# Designing a minibinder against RaiA

Target, ribosome-associated translation inhibitor RaiA from the FCB group (possibly a single domain of it): MAVRINSRHTKLSDKTKDHIENACAKLDHFFDGIIDCEVVLERRKKHGTAVEIIVKVPHQTLVGRAESEDDNLFKSIDDAGDRVGTQLKKYHDKLVEHR

Starting binder, 90 residues: NNYEYDISEEEFEKYLKIAKKGDFKKLKKLLKSDDDIYEFLFMLLQKGFEDEVVKFVGSFSKKKAIKVIKKLNAYLDDDVIEKIIKALNQ

Predicted complex (target, then binder):
Amino acid sequence: MAVRINSRHTKLSDKTKDHIENACAKLDHFFDGIIDCEVVLERRKKHGTAVEIIVKVPHQTLVGRAESEDDNLFKSIDDAGDRVGTQLKKYHDKLVEHR
Amino acid sequence: NNYEYDISEEEFEKYLKIAKKGDFKKLKKLLKSDDDIYEFLFMLLQKGFEDEVVKFVGSFSKKKAIKVIKKLNAYLDDDVIEKIIKALNQ
């Protein structure tokens, strides 16, 4: 799965980009039909960073959101991934239920 | 606008000129809080002034430099961190 990273007004280190890609790679385990995955990072005023992981599936868009201070950005990436992962599992369970 | 810096572009250019001269004593007086120091360093990184980051952080005590590195870790490539550590050890 290809992940598009949009760090609005923010240049990220390579290790942070790798962390994002790894967090998103786990999402394929919940549903193998993901159409698109975009991660948006936007620094808030002063020192917080908002993370959104936006996953497109057939007929639906799923979004995991988290926000933290800069020294907790890796945790916020993981939290956003977990939140969209929960939604993706529910989406997949609904598809299996209606077969 | 949530993505605006707390330091204006005009103030940034003033601080950048002082940082390029290496007058870190003056720069520390103008950047009175740790939040101002972090914001200036973040702006330097975003605008590609890595040499100035290395020199300014290298002018801190080892304790403060470690705190700065931890605060900005998500935006610091490993080679920049290594240069800072080298500058602190002279």
């Amino acid at each position: 799965m290809a992940v598009r990273i949009n760090s609005r007004h923010t240049k990220l280190s390579d290790k942070t980009k790798d962390h994002i890609e790894n967090a998103c790679a786990k999402l394929d385990h919940f549903f193998d039909g993901i159409i698109d995955c975009e991660v948006v990072l936007e620094r808030r005023k002063k020192h917080g960073t908002a993370v959104e992981i936006i996953v497109k599936v057939p007929h639906q868009t799923l979004v995991g959101r988290a926000e933290s201070e800069d020294d907790n950005l890796f945790k916020s990436i993981d939290d956003a991934g977990d939140r969209v992962g929960t939604q993706l599992k529910k989406y997949h369970d609904k598809l299996v239920e209606h077969r | 606008n949530n993505y605006e810096y707390d330091i204006s572009e005009e103030e940034f250019e003033k601080y950048l000129k002082i940082a390029k001269k290496g007058d870190f004593k003056k720069l520390k007086k103008l950047l009175k809080s740790d939040d101002d120091i972090y914001e200036f360093l973040f702006m330097l990184l975003q605008k590609g002034f890595e040499d100035e980051v290395v020199k300014f952080v290298g002018s801190f005590s080892k304790k403060k430099a470690i705190k700065v590195i931890k605060k900005l870790n998500a935006y610091l490539d490993d080679d920049v961190i290594e240069k800072i550590i080298k500058a602190l050890n002279q």

The site on RaiA has three parts: the stretch from H9 to T16, which runs from a loop into a helix; the strand and loop residues from R43 to T49; and a patch formed by D70, D71, L73 and F74. The starting binder meets them mainly through helix 3 and the loop between helices 5 and 6. All structures and binding effects described here are predicted by computation, and none has been measured.

## Helix 3 and the loop around position 75

Trial 1 changes F to H at position 42, in helix 3, and ranks lower than the start. Histidine keeps the phenylalanine's packing against target T10 and R43 and adds a hydrogen bond to T10. However, binder E39 loses its salt bridge to target R43, and binder N73 its backbone hydrogen bond to target K15, which may outweigh the gain.

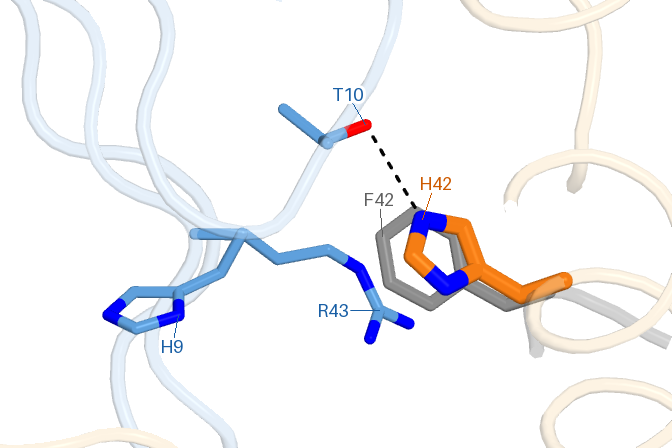
F to H at position 42, with the old side chain in gray, the new one in orange and target H9, T10 and R43 in blue. Each close-up shows one of several predicted models, with close polar atoms joined by dashes; the text counts only contacts that most of the models share.

In trial 2, Y to E at position 75 is predicted to weaken binding greatly. This loop tyrosine rests against target T10, L12 and D70 and hydrogen bonds to T49 and D70. With glutamate, no reliable binding arrangement emerges, plausibly because the ring is gone and a negative charge would sit beside target D70.

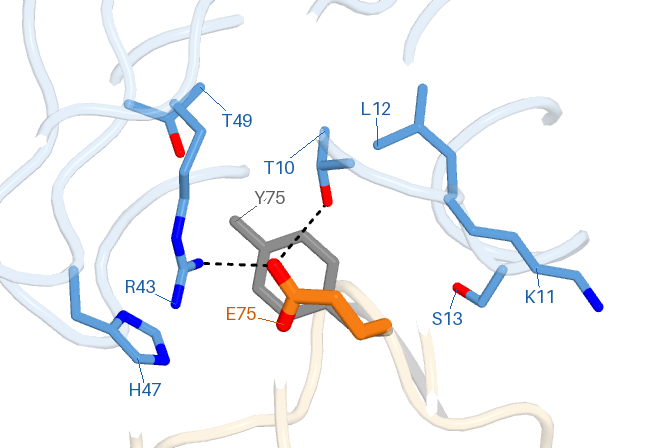
Y to E at position 75, among target residues including T10, L12, R43 and T49.

Trial 3 pairs D to W at position 35 with Q to E at position 46, both in helix 3, and ranks about the same. The tryptophan lies against target K45 and K46, whereas the aspartate only grazed H47. The glutamate touches target H9 but gives up glutamine's contacts with T10 and K11. Gains and losses may cancel, and neither replacement is kept.

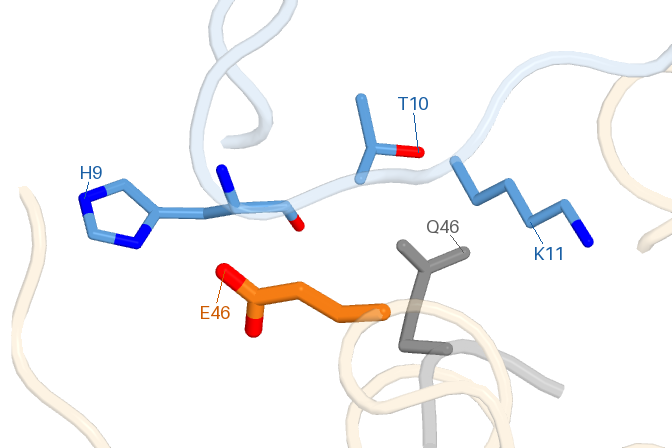
Q to E at position 46, beside target H9, T10 and K11.

With Y to K at position 75, trial 4 ranks far lower. The binder can no longer be placed on the target with confidence. A positive charge serves no better than a negative one, which suggests that the ring's packing is what matters.

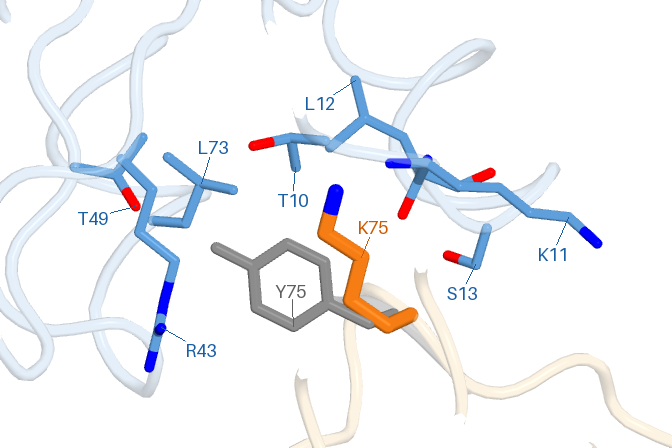
Y to K at position 75, overlaid on the earlier pose, near target T10, L12, T49 and L73.

## The N-terminal loop and the contacts around target K15

Trial 5 combines E to P at position 4 with F to H at position 42, and is predicted to strengthen binding. In the binder's N-terminal loop, glutamate hardly reached target K45, while proline nestles against H9, R43 and R44. Binder N2 gains a backbone hydrogen bond to target H9, and binder Y5 settles against target R43. The histidine again hydrogen bonds to target T10, and binder E39 again loses its salt bridge.

Only the proline separates this design from trial 1, so it accounts for the improvement, perhaps by stiffening the loop in a shape that fits. Both replacements are carried forward in what is now the current lead.

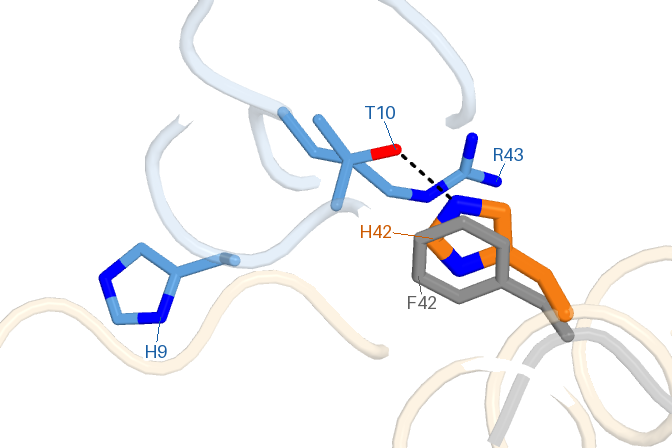
F to H at position 42, with target H9, T10 and R43.

Trial 6, L to Y at position 76, ranks far lower than the current lead. This loop leucine contacts target K15 through a backbone hydrogen bond, which tyrosine could in principle also make, yet the variant has no dependable pose. The side chain may help hold the binder's own loop in shape.

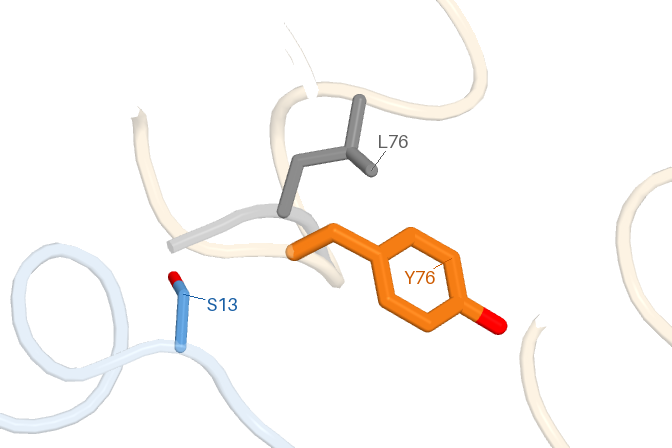
L to Y at position 76, next to target S13.

Changing I to L at position 81, in helix 6, is predicted to weaken binding in trial 7. Isoleucine just brushes target K15, and leucine makes no lasting contact. Binder D78 also loses its salt bridge to that lysine, so the different branching may shift the start of the helix.

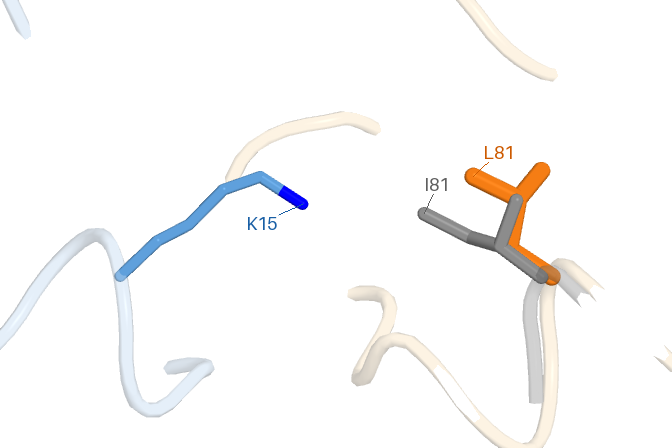
I to L at position 81, near target K15.

Trial 8 introduces L to E at position 45 and A to S at position 74, and ranks far lower. The helix 3 leucine only skims target K11, but the loop alanine touches target L73 and makes backbone hydrogen bonds to S13 and T16. The variant yields no trustworthy complex. Both replacements put a polar group where a nonpolar one was, and either could be responsible.

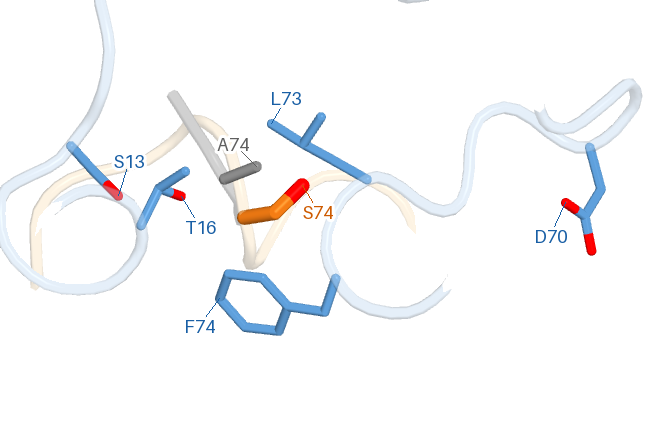
A to S at position 74, with target S13, T16, D70, L73 and F74.

In trial 9, L to S at position 76 is predicted to weaken binding sharply. As with tyrosine, the binder finds no convincing position on the target. Since a small polar residue and a large aromatic one both fare badly, leucine's particular shape probably supports the backbone that meets target K15.

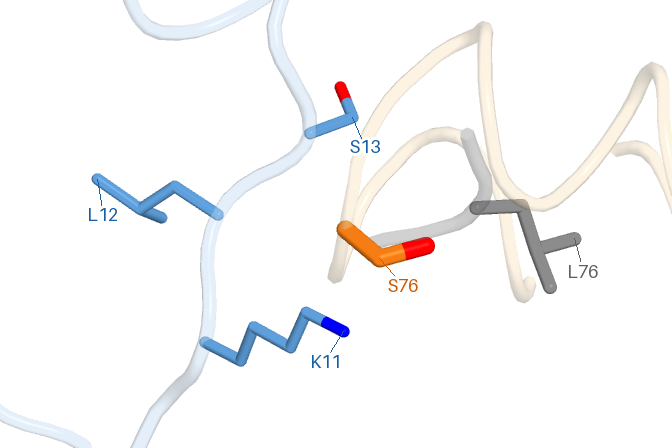
L to S at position 76, overlaid on the earlier pose, with target K11, L12 and S13.

Trial 10 changes P to A at position 4 and ranks far lower. Alanine still touches target R43 but no longer H9 or R44, and binder N2 loses its hydrogen bond to target H9. This fits the idea that the proline ring supplies both contact surface and rigidity.

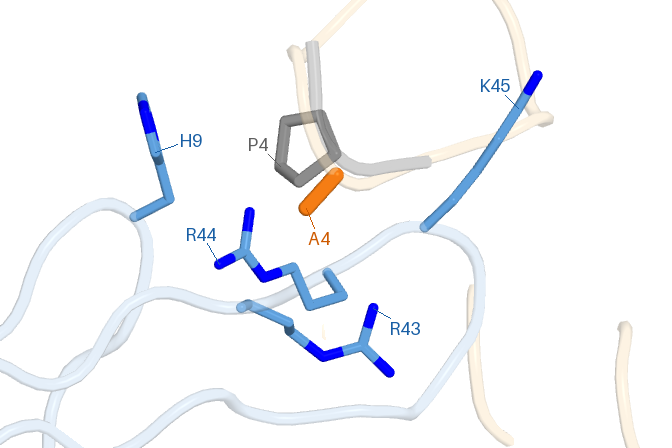
P to A at position 4, facing target H9, R43, R44 and K45.

## Around target R43, H47 and D70

Trial 11, Y to R at position 38 in helix 3, ranks higher. Tyrosine had no stable contact with the target, whereas arginine lies against target H47, probably helped by its long, flexible side chain. Binder D35 gains a backbone hydrogen bond to the same histidine, and binder Y75 a hydrogen bond to target R43, although binder Y5 slips off R43. R38 joins the current lead.

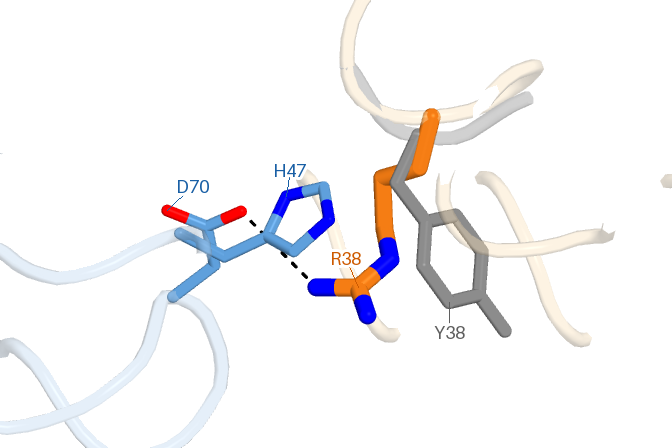
Y to R at position 38, beside target H47 and D70.

Y to R at position 75, in trial 12, is predicted to weaken binding greatly. In the current lead, tyrosine sits against target L12, D70 and L73 and hydrogen bonds to R43, T49 and D70. Arginine could in principle pair with target D70, but like the other charged residues tried here it leaves the pose uncertain.

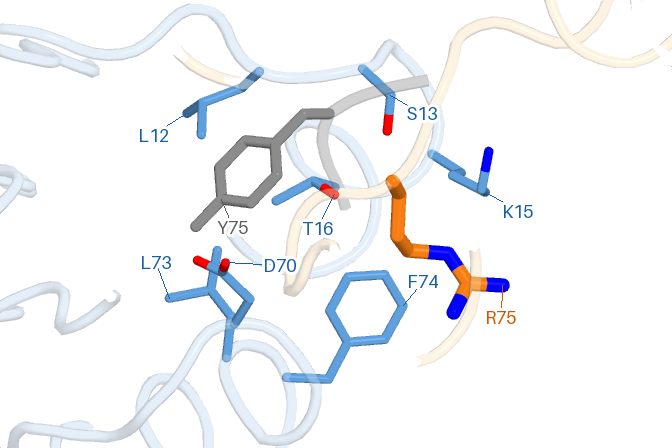
Y to R at position 75, overlaid on the earlier pose, near target L12, D70, L73 and F74.

Trial 13 restores two starting residues, with P to E at position 4 and H to F at position 42, and ranks far lower. Proline's contacts with target H9, R43 and R44 disappear, as does histidine's hydrogen bond to T10, and binder D35 lets go of target H47. New packing by binder Y3 and the return of the binder's E39 salt bridge do not compensate. Earlier trials point to the proline as the likelier cause, though this one cannot separate the two.

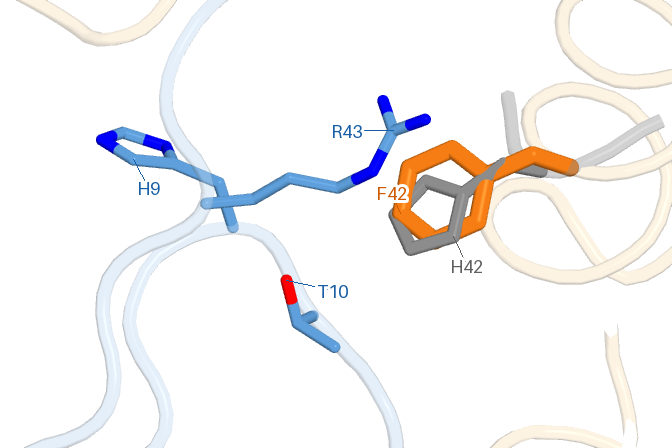
H to F at position 42, with target H9, T10 and R43.

In trial 14, Y to F at position 75 is predicted to strengthen binding. Removing the hydroxyl ends this side chain's hydrogen bonds, while the ring stays against target D70 and L73. Elsewhere, binder R38 gains a hydrogen bond to target H47, binder E50 forms a salt bridge with target K11, and binder Y5 returns to target R43. The ring appears to be the useful part, and losing the hydroxyl may let the rest of the interface settle. The current lead now includes F75.

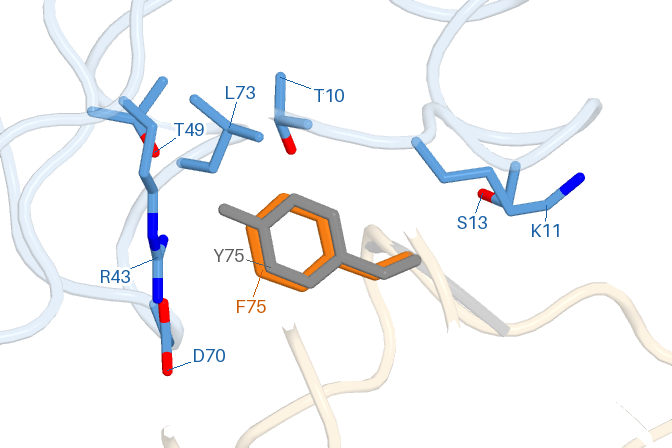
Y to F at position 75, among target residues including R43, T49, D70 and L73.

## The binder's two contact loops

Trial 15 changes Y to E at position 5 and ranks lower. Tyrosine hydrogen bonds to the backbone of target H9 and leans on R43, while glutamate instead forms a salt bridge with target K46. Binder D36 also pairs with that lysine, but binder P4 loses its hold on target H9, R43 and R44. The new charge pairs seem to draw the loop away from a better position.

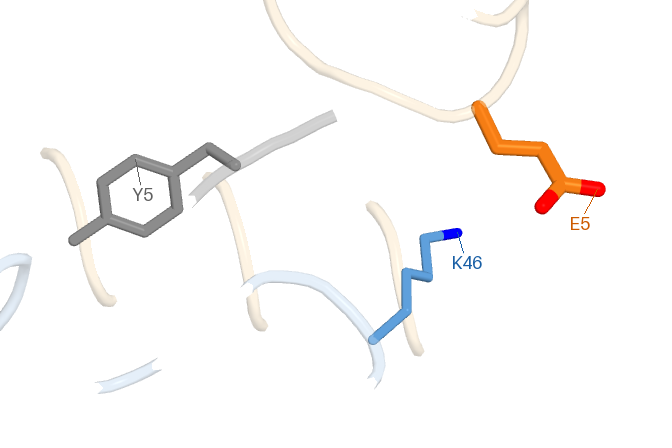
Y to E at position 5, with the old binder overlaid on the new pose, beside target K46.

Together, P to V at position 4 and D to E at position 35 rank far lower in trial 16. Valine keeps contact with target H9 and R43 but not R44. Glutamate loses the aspartate's contacts with target H47, and binder R38 comes away from both target H47 and D70. With two regions disturbed, neither replacement can be singled out.

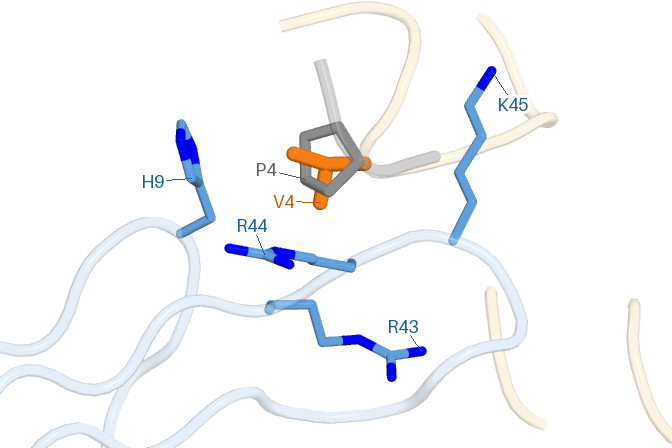
P to V at position 4, facing target H9, R43, R44 and K45.

Trial 17 combines A to W at position 74 with F to S at position 75, and is predicted to weaken binding greatly. Tryptophan keeps alanine's backbone hydrogen bonds and extends its packing to target T10, L12, T16 and D71. Serine hydrogen bonds to the backbone of target K11 but gives up the ring's contacts with D70 and L73, and binder D35 and R38 lose contacts with target H47. The added bulk apparently cannot offset these losses, though the replacements are not tested separately.

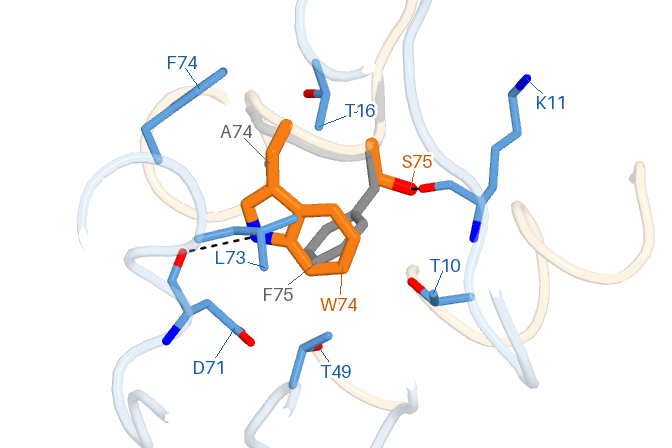
A to W at position 74 and F to S at position 75, near target T10, K11, T16, D71, L73 and F74.

## The whole interface

The best design is that of trial 14, carrying E to P at position 4, Y to R at position 38, F to H at position 42 and Y to F at position 75. It ranks far higher than the start, and its interface is predicted with confidence.

Final sequence: NNYPYDISEEEFEKYLKIAKKGDFKKLKKLLKSDDDIREFLHMLLQKGFEDEVVKFVGSFSKKKAIKVIKKLNAFLDDDVIEKIIKALNQ

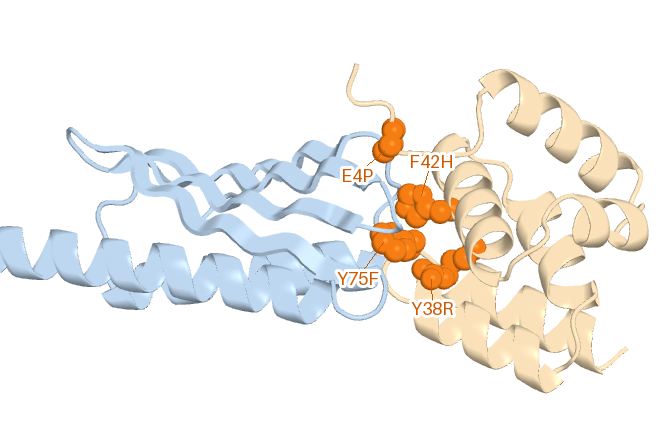
The final complex, with the target in pale blue, the binder in pale orange and side chains that differ from the start as orange spheres.

The predictions favor a binder whose loop from N73 to D77 lays its backbone along target S13 to T16, flanked by salt bridges to target K11 and K15. Within that loop they favor an aromatic ring at position 75, phenylalanine ahead of tyrosine, and leucine at 76. Alanine at 74 is the cautious choice, having been replaced only in paired trials, and isoleucine is preferred to leucine at nearby position 81.

Elsewhere on the binder, they favor proline at 4 and tyrosine at 5 against target H9 and R43, and arginine at 38 reaching target H47 and D70, with aspartate at 35 alongside. Histidine at 42 is compatible with this arrangement but shows no benefit alone. The changes to avoid are a charge at 75, tyrosine or serine at 76, loss of the proline, and new contacts that come at the cost of established packing.